The target is a DUF4304 domain-containing protein from Actinomycetes.

Target sequence: MVKTILVEALNEVFKPLGFRKKSTNWYRVSGDLYCVVSVQDSSWDESCYVNIGFAPAAKVKASWLPESKCLVRFRADTITSISREGLDLLSGEVAEAGGEGGLRVALVEKVASPVARAVNSIDNIQGLTSLLRTSISDQVFIHREIRDELLAEG

Starting nanobody, numbered sequentially along the chain: EVQLVESGGGLVQPGGSLRLSCAASGFTISNLPVGWFRQAPGQEREFVALISRTGSKTDYSDSAKGRFTISRDNAKNTVYLQMNSLKPEDTGVYFCAAENPFIYSTDEQESFYWGQGTQVTVSS

Here is the predicted structure of the unmutated complex.
Amino acid sequence: MVKTILVEALNEVFKPLGFRKKSTNWYRVSGDLYCVVSVQDSSWDESCYVNIGFAPAAKVKASWLPESKCLVRFRADTITSISREGLDLLSGEVAEAGGEGGLRVALVEKVASPVARAVNSIDNIQGLTSLLRTSISDQVFIHREIRDELLAEG
Amino acid sequence: EVQLVESGGGLVQPGGSLRLSCAASGFTISNLPVGWFRQAPGQEREFVALISRTGSKTDYSDSAKGRFTISRDNAKNTVYLQMNSLKPEDTGVYFCAAENPFIYSTDEQESFYWGQGTQVTVSS
Repeated sequence: MVKTILVEALNEVFKPLGFRKKSTNWYRVSGDLYCVVSVQDSSWDESCYVNIGFAPAAKVKASWLPESKCLVRFRADTITSISREGLDLLSGEVAEAGGEGGLRVALVEKVASPVARAVNSIDNIQGLTSLLRTSISDQVFIHREIRDELLAEG
Repeated sequence: EVQLVESGGGLVQPGGSLRLSCAASGFTISNLPVGWFRQAPGQEREFVALISRTGSKTDYSDSAKGRFTISRDNAKNTVYLQMNSLKPEDTGVYFCAAENPFIYSTDEQESFYWGQGTQVTVSS
């Protein structure tokens, strides 16, 4: 199943970057910004989604915050350089040379690494706000509590 | 703004054909599986067809198998339902839908994006 191998690929990439793991979630505070990366199963087919949540670190009162409770939430493919080939790997419909090992390598290169690069480039609230001022904001969940504050500062 | 818009419905005689379209604006459906559903008056919405994000895998209800074909053109951000050999029991409002990636949000956000529907009427 592609989810198991995807979790291995994400862990391989995110653990060295200081992310802690909780089930299929990787989270970290960087500066004033909390970030979590999560794997979600599609309820309609066998594919997976990689989701990213952000919140001001000051608003995270427990050790971690689930992506579903973050104030800014993305599907990873909205803010990363994941190619069509990488997205197709998440479908669970692509056979890779080298079996599961080959699939893990492909997922590291085409999914996990692009996600890590995007998350690392957004390391404080200013960086997040700058991203949200682009047309990407049309494809992003922004909680009503902070929407006007984040977008008005643009 | 985020929208799914169905088109292509209409009145057709039994045995006829229609091609429904589902076009997305404000977001990209090419990264999502997409489904078609239908609802007759006084009945629950029922599954018709589903296409995977790549388009390489499809699924159909028993009543649709062999008569309907779901397809997608990701370059046009559009999904289609070709309906052949239509029967009166196919009459209803047809909706396309895509998963909302934020199905566990605390903000009362819908779990799925739905279109407003297009009417299909098959009458003898």

All structures and changes in binding described here are computational predictions, and none has been confirmed by measurement.

## Candidate 1: E108R

With E108R, predicted binding comes out about equal to that of the starting design, which remains the current lead. Neither glutamate nor arginine makes a lasting target contact from this CDR3 position, which may explain why reversing the charge matters so little. Binder Y104 gains a contact with target S68, without evident benefit.

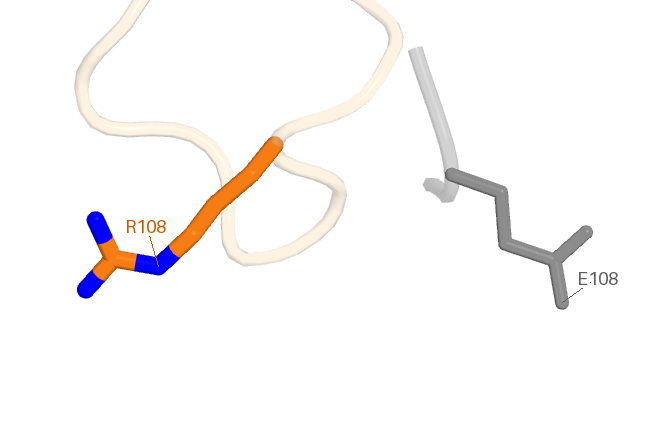
E108R, with the old side chain gray and the new one orange; target residues, blue in close-ups, are too distant to appear here. These views use one predicted model apiece and draw its polar contacts as dashes; the description keeps to bonds found in a majority of the models.

## Candidate 2: P33L/V34A/F102M

Engagement of the target by the P33L/V34A/F102M variant is predicted to wane, and the substitutions are dropped. In the current lead, CDR1 residue P33 rests on target W44 and D45, V34 grazes the same tryptophan, and CDR3 residue F102 lies against target R73 and F74. The variant cannot be placed reliably, so losing the rigid proline or the aromatic ring is only a possible cause.

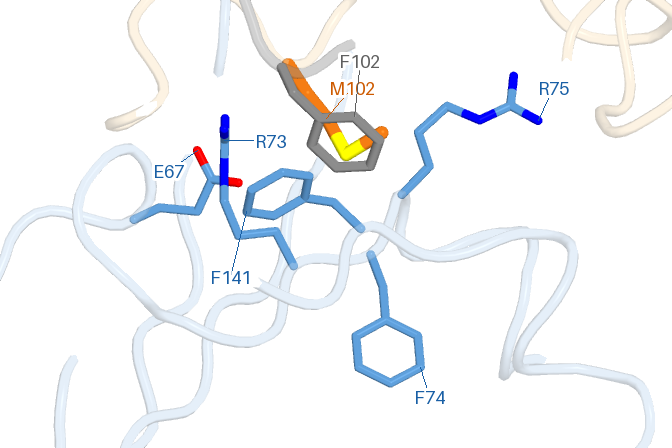
F102M beside target E67, R73, F74, R75 and F141.

## Candidate 3: T54L

The modelled interaction between the target and the T54L variant benefits greatly, and this candidate becomes the current lead. In CDR2, threonine forms a hydrogen bond to target E93. Leucine bonds to that residue through its backbone while packing against target D88, S91 and E93, and neighbouring binder R53 gains contacts with target S47 and L90. The larger nonpolar side chain probably covers this surface better, since even polar residues offer carbon atoms for packing.

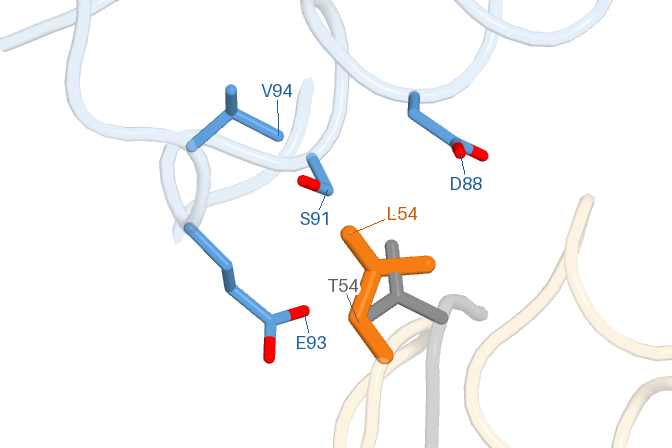
T54L among target D88, S91, E93 and V94.

## Candidate 4: G26K/I103N/F112A

Should the binder carry G26K/I103N/F112A, its affinity for the target is expected to rise, and all three substitutions are carried forward. K26 in CDR1 brings a positive charge just within reach of target D138. In CDR3, position 103 stays clear of the target, and A112 still meets target W44 despite losing the ring. Binder Y104 gains packing with target Q40 and a hydrogen bond to target E67. Charge attraction or a resettled CDR3 could contribute, but no substitution can be credited alone.

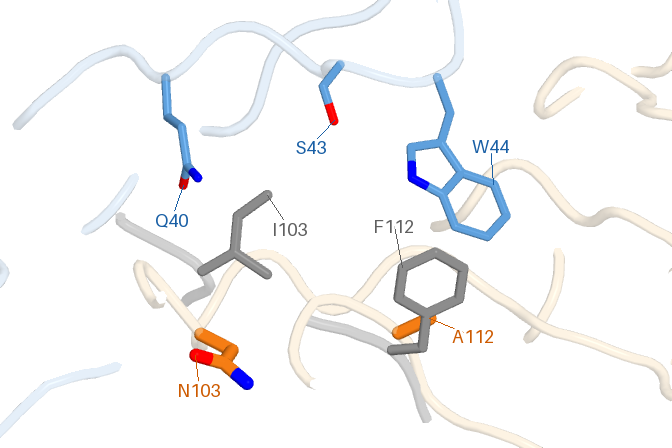
I103N and F112A with target Q40, S43 and W44.

## Candidate 5: R53F/A98M/P101L

Once R53F/A98M/P101L is in the sequence, predicted affinity is far lower, and the current lead stands. F53 keeps the backbone bonds of the CDR2 arginine but loses its hydrogen bond to the main chain of target C48 and its packing on target L90. In CDR3, L101 gives up a backbone bond to target Q40, while position 98 remains marginal. Lost hydrogen bonding and a less rigid loop are both plausible causes.

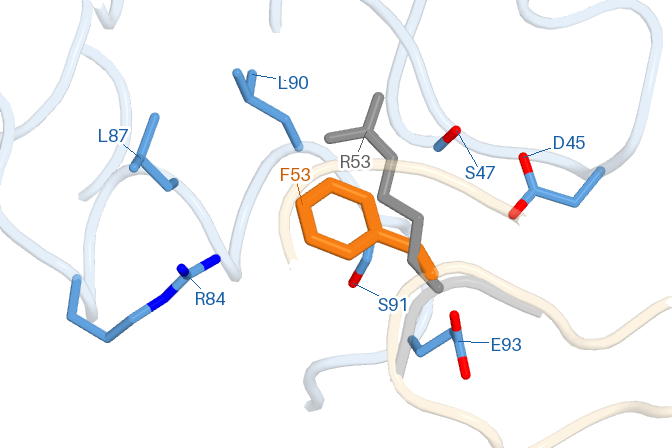
R53F with surrounding target residues, including S47, L90 and S91.

## Candidate 6: G35Y

With G35Y, computed binding comes out weaker than for the current lead, so glycine stays. This CDR1 position goes from skimming target W44 to packing against it, but binder L50 loses its own contact with that tryptophan. The added ring seems to displace an existing partner, suggesting that glycine leaves useful space.

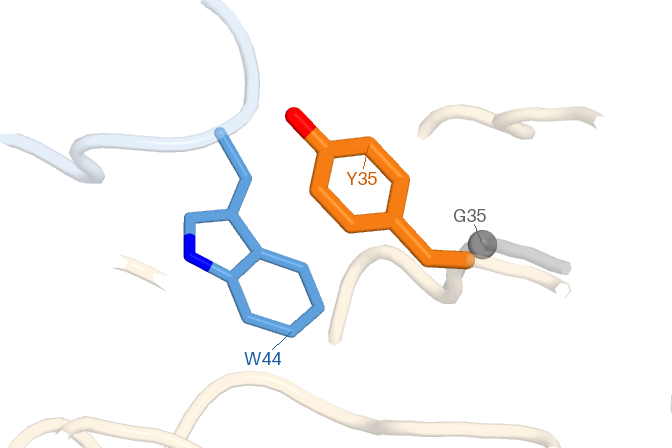
G35Y next to target W44.

## Candidate 7: T28E/R53Y

Predicted engagement of the target by the T28E/R53Y variant wanes sharply, and the pair is set aside. CDR1 position 28 remains peripheral. Y53 packs against target S47, L87, L90 and S91 and bonds to the L87 backbone, yet the bond to target C48 disappears. As in candidate 5, binder N31 and S56 also lose packing on target D77 and E93, respectively. The parallel suggests that a ring replaces arginine poorly, although neither candidate isolates position 53.

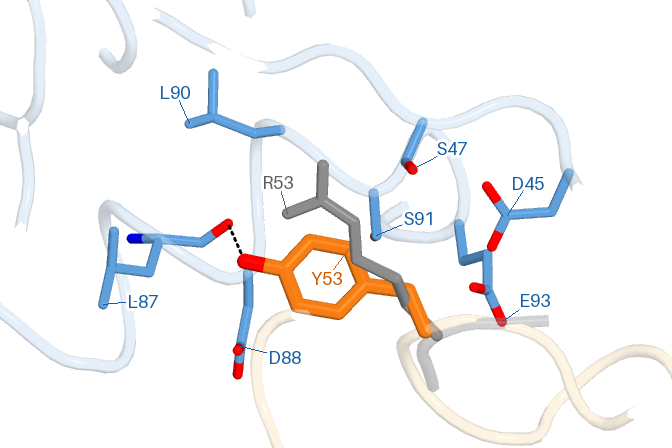
R53Y with target residues including S47, L87, L90 and S91.

## Candidate 8: Y104K

The predicted interaction between the target and the Y104K variant is essentially unaffected, and tyrosine is retained. The CDR3 tyrosine lies against target Q40 and S68 and hydrogen-bonds to target N51 and E67, whereas lysine only brushes Q40. Binder N31 also loses its bond to target D77. The contacts do not explain why these losses cost so little.

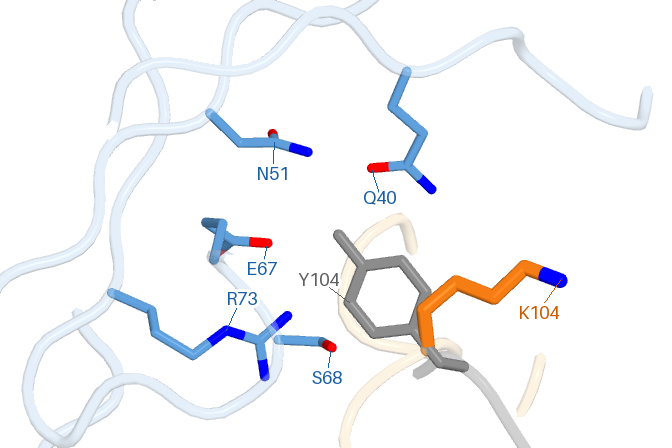
Y104K near target Q40, N51, E67, S68 and R73.

## Candidate 9: N31Q

Should the binder carry N31Q, its affinity is expected to hold roughly steady, leaving the current lead in place. The CDR1 asparagine hydrogen-bonds to target D77 and R84. Glutamine, longer by a methylene group, bonds instead to target D88 and rests on target D77 and L87, while binder S30 loses its bond to target R84. One polar arrangement apparently replaces another of similar value.

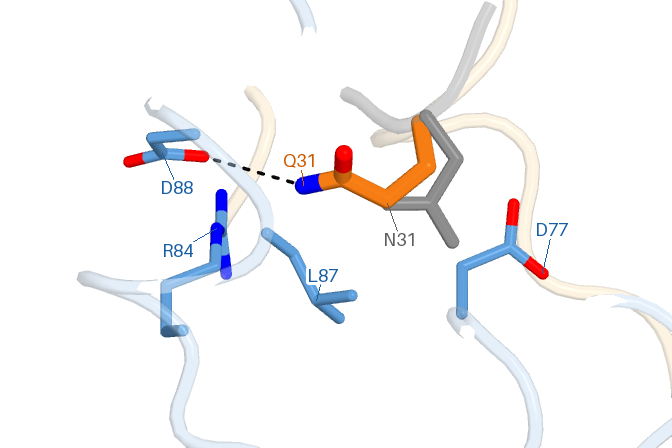
N31Q facing target D77, R84, L87 and D88.

## Candidate 10: N103I/E108R

Once N103I/E108R is in the sequence, computed affinity is higher, and this candidate becomes the current lead. Neither CDR3 position had a stable contact before. The restored I103 now grazes target Q40, and R108 lies against target W44, where a cation can interact favorably with the aromatic ring. Binder K26 and F102 gain packing on target D138 and F141, respectively. E108R alone was neutral in candidate 1, so the intervening substitutions, perhaps F112A, may give arginine access to the tryptophan. The return of isoleucine could also account for the gain.

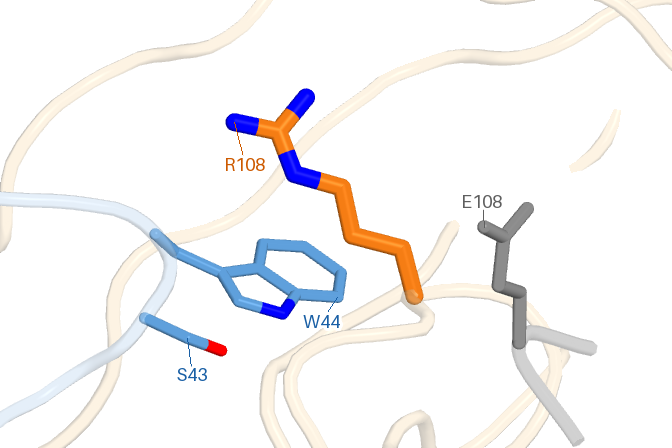
E108R beside target S43 and W44.

## Candidate 11: N31R/P33W

With N31R/P33W, modelled binding comes out far weaker than for the current lead, and neither CDR1 substitution is kept. R31 forms a salt bridge with target D88 but puts a positive charge beside target R84, which loses its hydrogen bonds to binder positions 30 and 31. W33 preserves the packing on target W44 and D45 and adds a bond to the latter. Repulsion, or the exchange of proline for a bulky residue, may outweigh these additions.

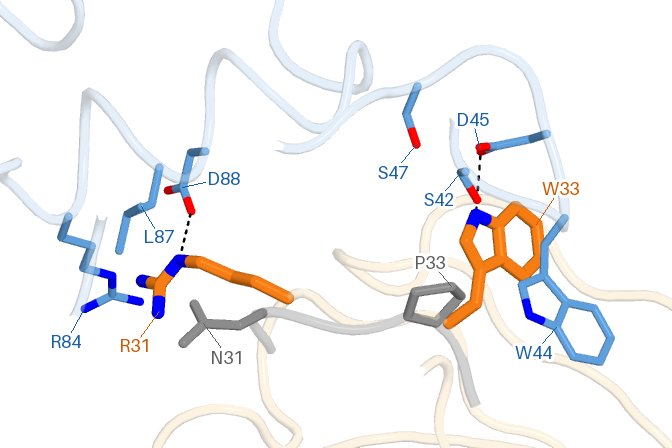
N31R and P33W with target residues including W44, D45, R84 and D88.

## Candidate 12: S52K/Y104Q/A112W

Engagement of the target by the S52K/Y104Q/A112W variant is predicted to fall steeply, so the current lead is unchanged. No dependable pose is available for the variant. In the current lead, CDR2 residue S52 sits against target D45 and bonds to target E93, while binder A112 touches target W44. Because position 104 tolerated lysine, crowding at 52 or 112 is the likelier explanation, though an unproven one.

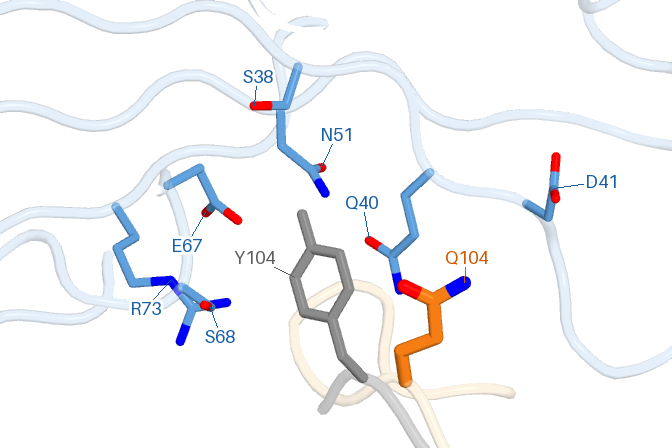
Y104Q with target residues including Q40, N51, E67 and S68.

## Candidate 13: R53Q/S56R/R108V

The computed interaction between the target and the R53Q/S56R/R108V variant suffers, and the substitutions are discarded. Q53 bonds to target S47 but lacks arginine's bonds to the backbones of target C48 and L87. Also in CDR2, the R56 side chain bonds to the backbone of target E93, where serine engaged the carboxylate. V108 still touches target W44, but without a charge. Any of these changes could contribute, with the loss at 53 echoing earlier candidates.

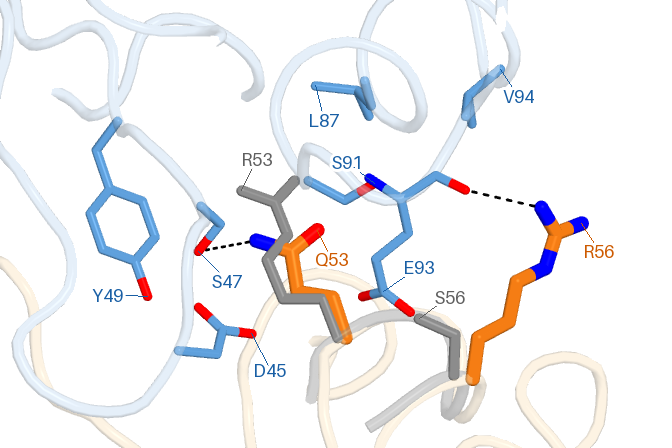
R53Q and S56R with target residues including S47, L87, S91 and E93.

## Candidate 14: E99L

Should the binder carry E99L, its affinity is predicted to fall substantially, so glutamate is kept. This CDR3 residue hydrogen-bonds to target S42, S43 and Y49, including the S43 backbone. Leucine preserves the packing on target S42, W44 and Y49, but its side chain cannot accept hydrogen bonds. The isolated substitution strongly suggests that this hydroxyl-rich site needs a polar partner as well as a fitting shape.

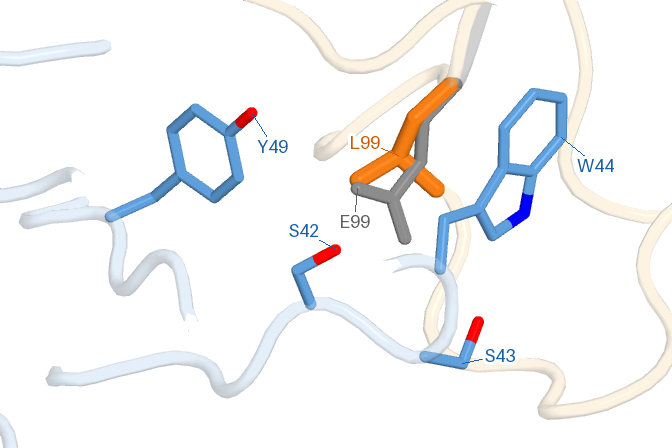
E99L among target S42, S43, W44 and Y49.

## Candidate 15: G35W/S52R/A97Y

Once G35W/S52R/A97Y is in the sequence, expected affinity is much lower, and the current lead is retained. Each substitution enlarges a small interface residue: binder G35 and CDR3 residue A97 border target W44, and binder S52 meets target D45 and E93. Crowding would agree with the G35Y result, but the variant's placement is too uncertain to show it.

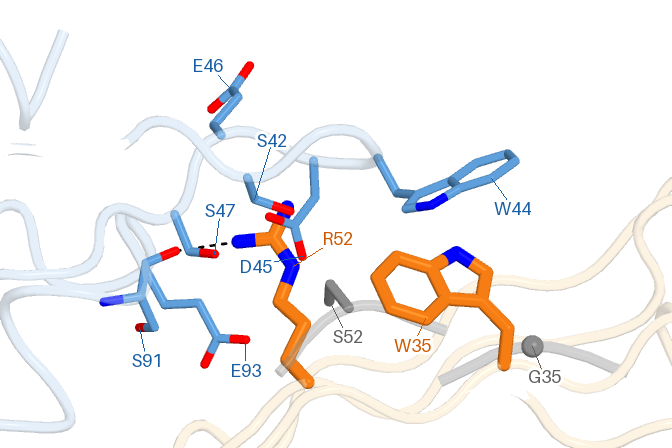
G35W and S52R with target residues including W44, D45 and E93.

## Candidate 16: T28W/G55Y

With T28W/G55Y, predicted binding comes out weaker than for the current lead, and the pair is not adopted. W28 finds no stable partner, whereas threonine skimmed target R84. In CDR2, Y55 packs against target D88, S91 and E93, but the hydrogen bonds to E93 from the binder's position 55 backbone and from binder S52 are lost. Glycine may permit a loop shape that tyrosine disturbs.

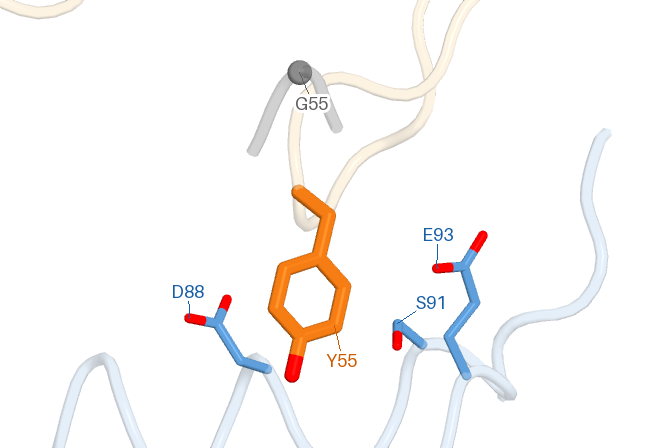
G55Y beside target D88, S91 and E93.

## Candidate 17: S52G/R108E

Modelled engagement of the target by the S52G/R108E variant wanes, and the current lead stands. Without the serine hydroxyl, G52 loses the hydrogen bond to target E93 and only brushes that residue and target D45. E108 no longer reaches target W44. Both substitutions remove contacts, so their shares in the decline cannot be separated.

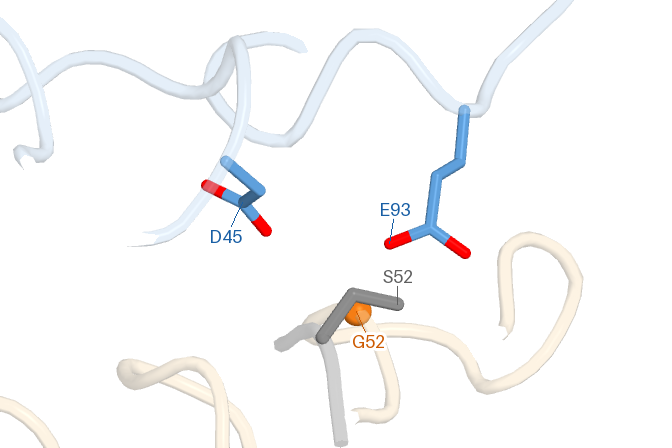
S52G with target D45 and E93.

## The resulting design and the target's preferences

Candidate 10 is the best design overall. It differs from the start by G26K/T54L/E108R/F112A and is predicted to bind far more strongly, through a confidently modelled interface.

Final sequence: EVQLVESGGGLVQPGGSLRLSCAASKFTISNLPVGWFRQAPGQEREFVALISRLGSKTDYSDSAKGRFTISRDNAKNTVYLQMNSLKPEDTGVYFCAAENPFIYSTDRQESAYWGQGTQVTVSS

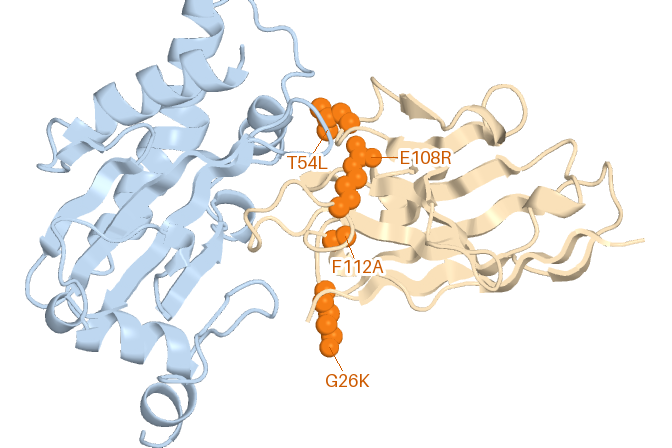
The final complex, with the target pale blue, the binder pale orange and the side chains that differ from the start as orange spheres.

The predictions most clearly favor leucine at binder position 54, against target D88, S91 and E93, and glutamate at 99, bonding to target S42, S43 and Y49. Less directly, combined substitutions support a CDR2 in which R53 reaches the target backbone and the small residues S52, G55 and S56 hydrogen-bond to target E93.

Around target W44, the favored binder combines compact P33, G35, A97 and A112 with L50 and R108. Binder K26 pairs with target D138, and binder F102 covers target R73 and F74, although neither is tested alone. Binder positions 31 and 104 offer some latitude, accepting glutamine and lysine, respectively.

The predictions disfavor a nonpolar replacement for binder E99 and a large ring at 35. More tentatively, they argue against bulk at 52 or 55, replacement of R53, and a positive charge at 31 beside target R84. They favor added packing where it leaves the surrounding hydrogen bonds and contacts in place.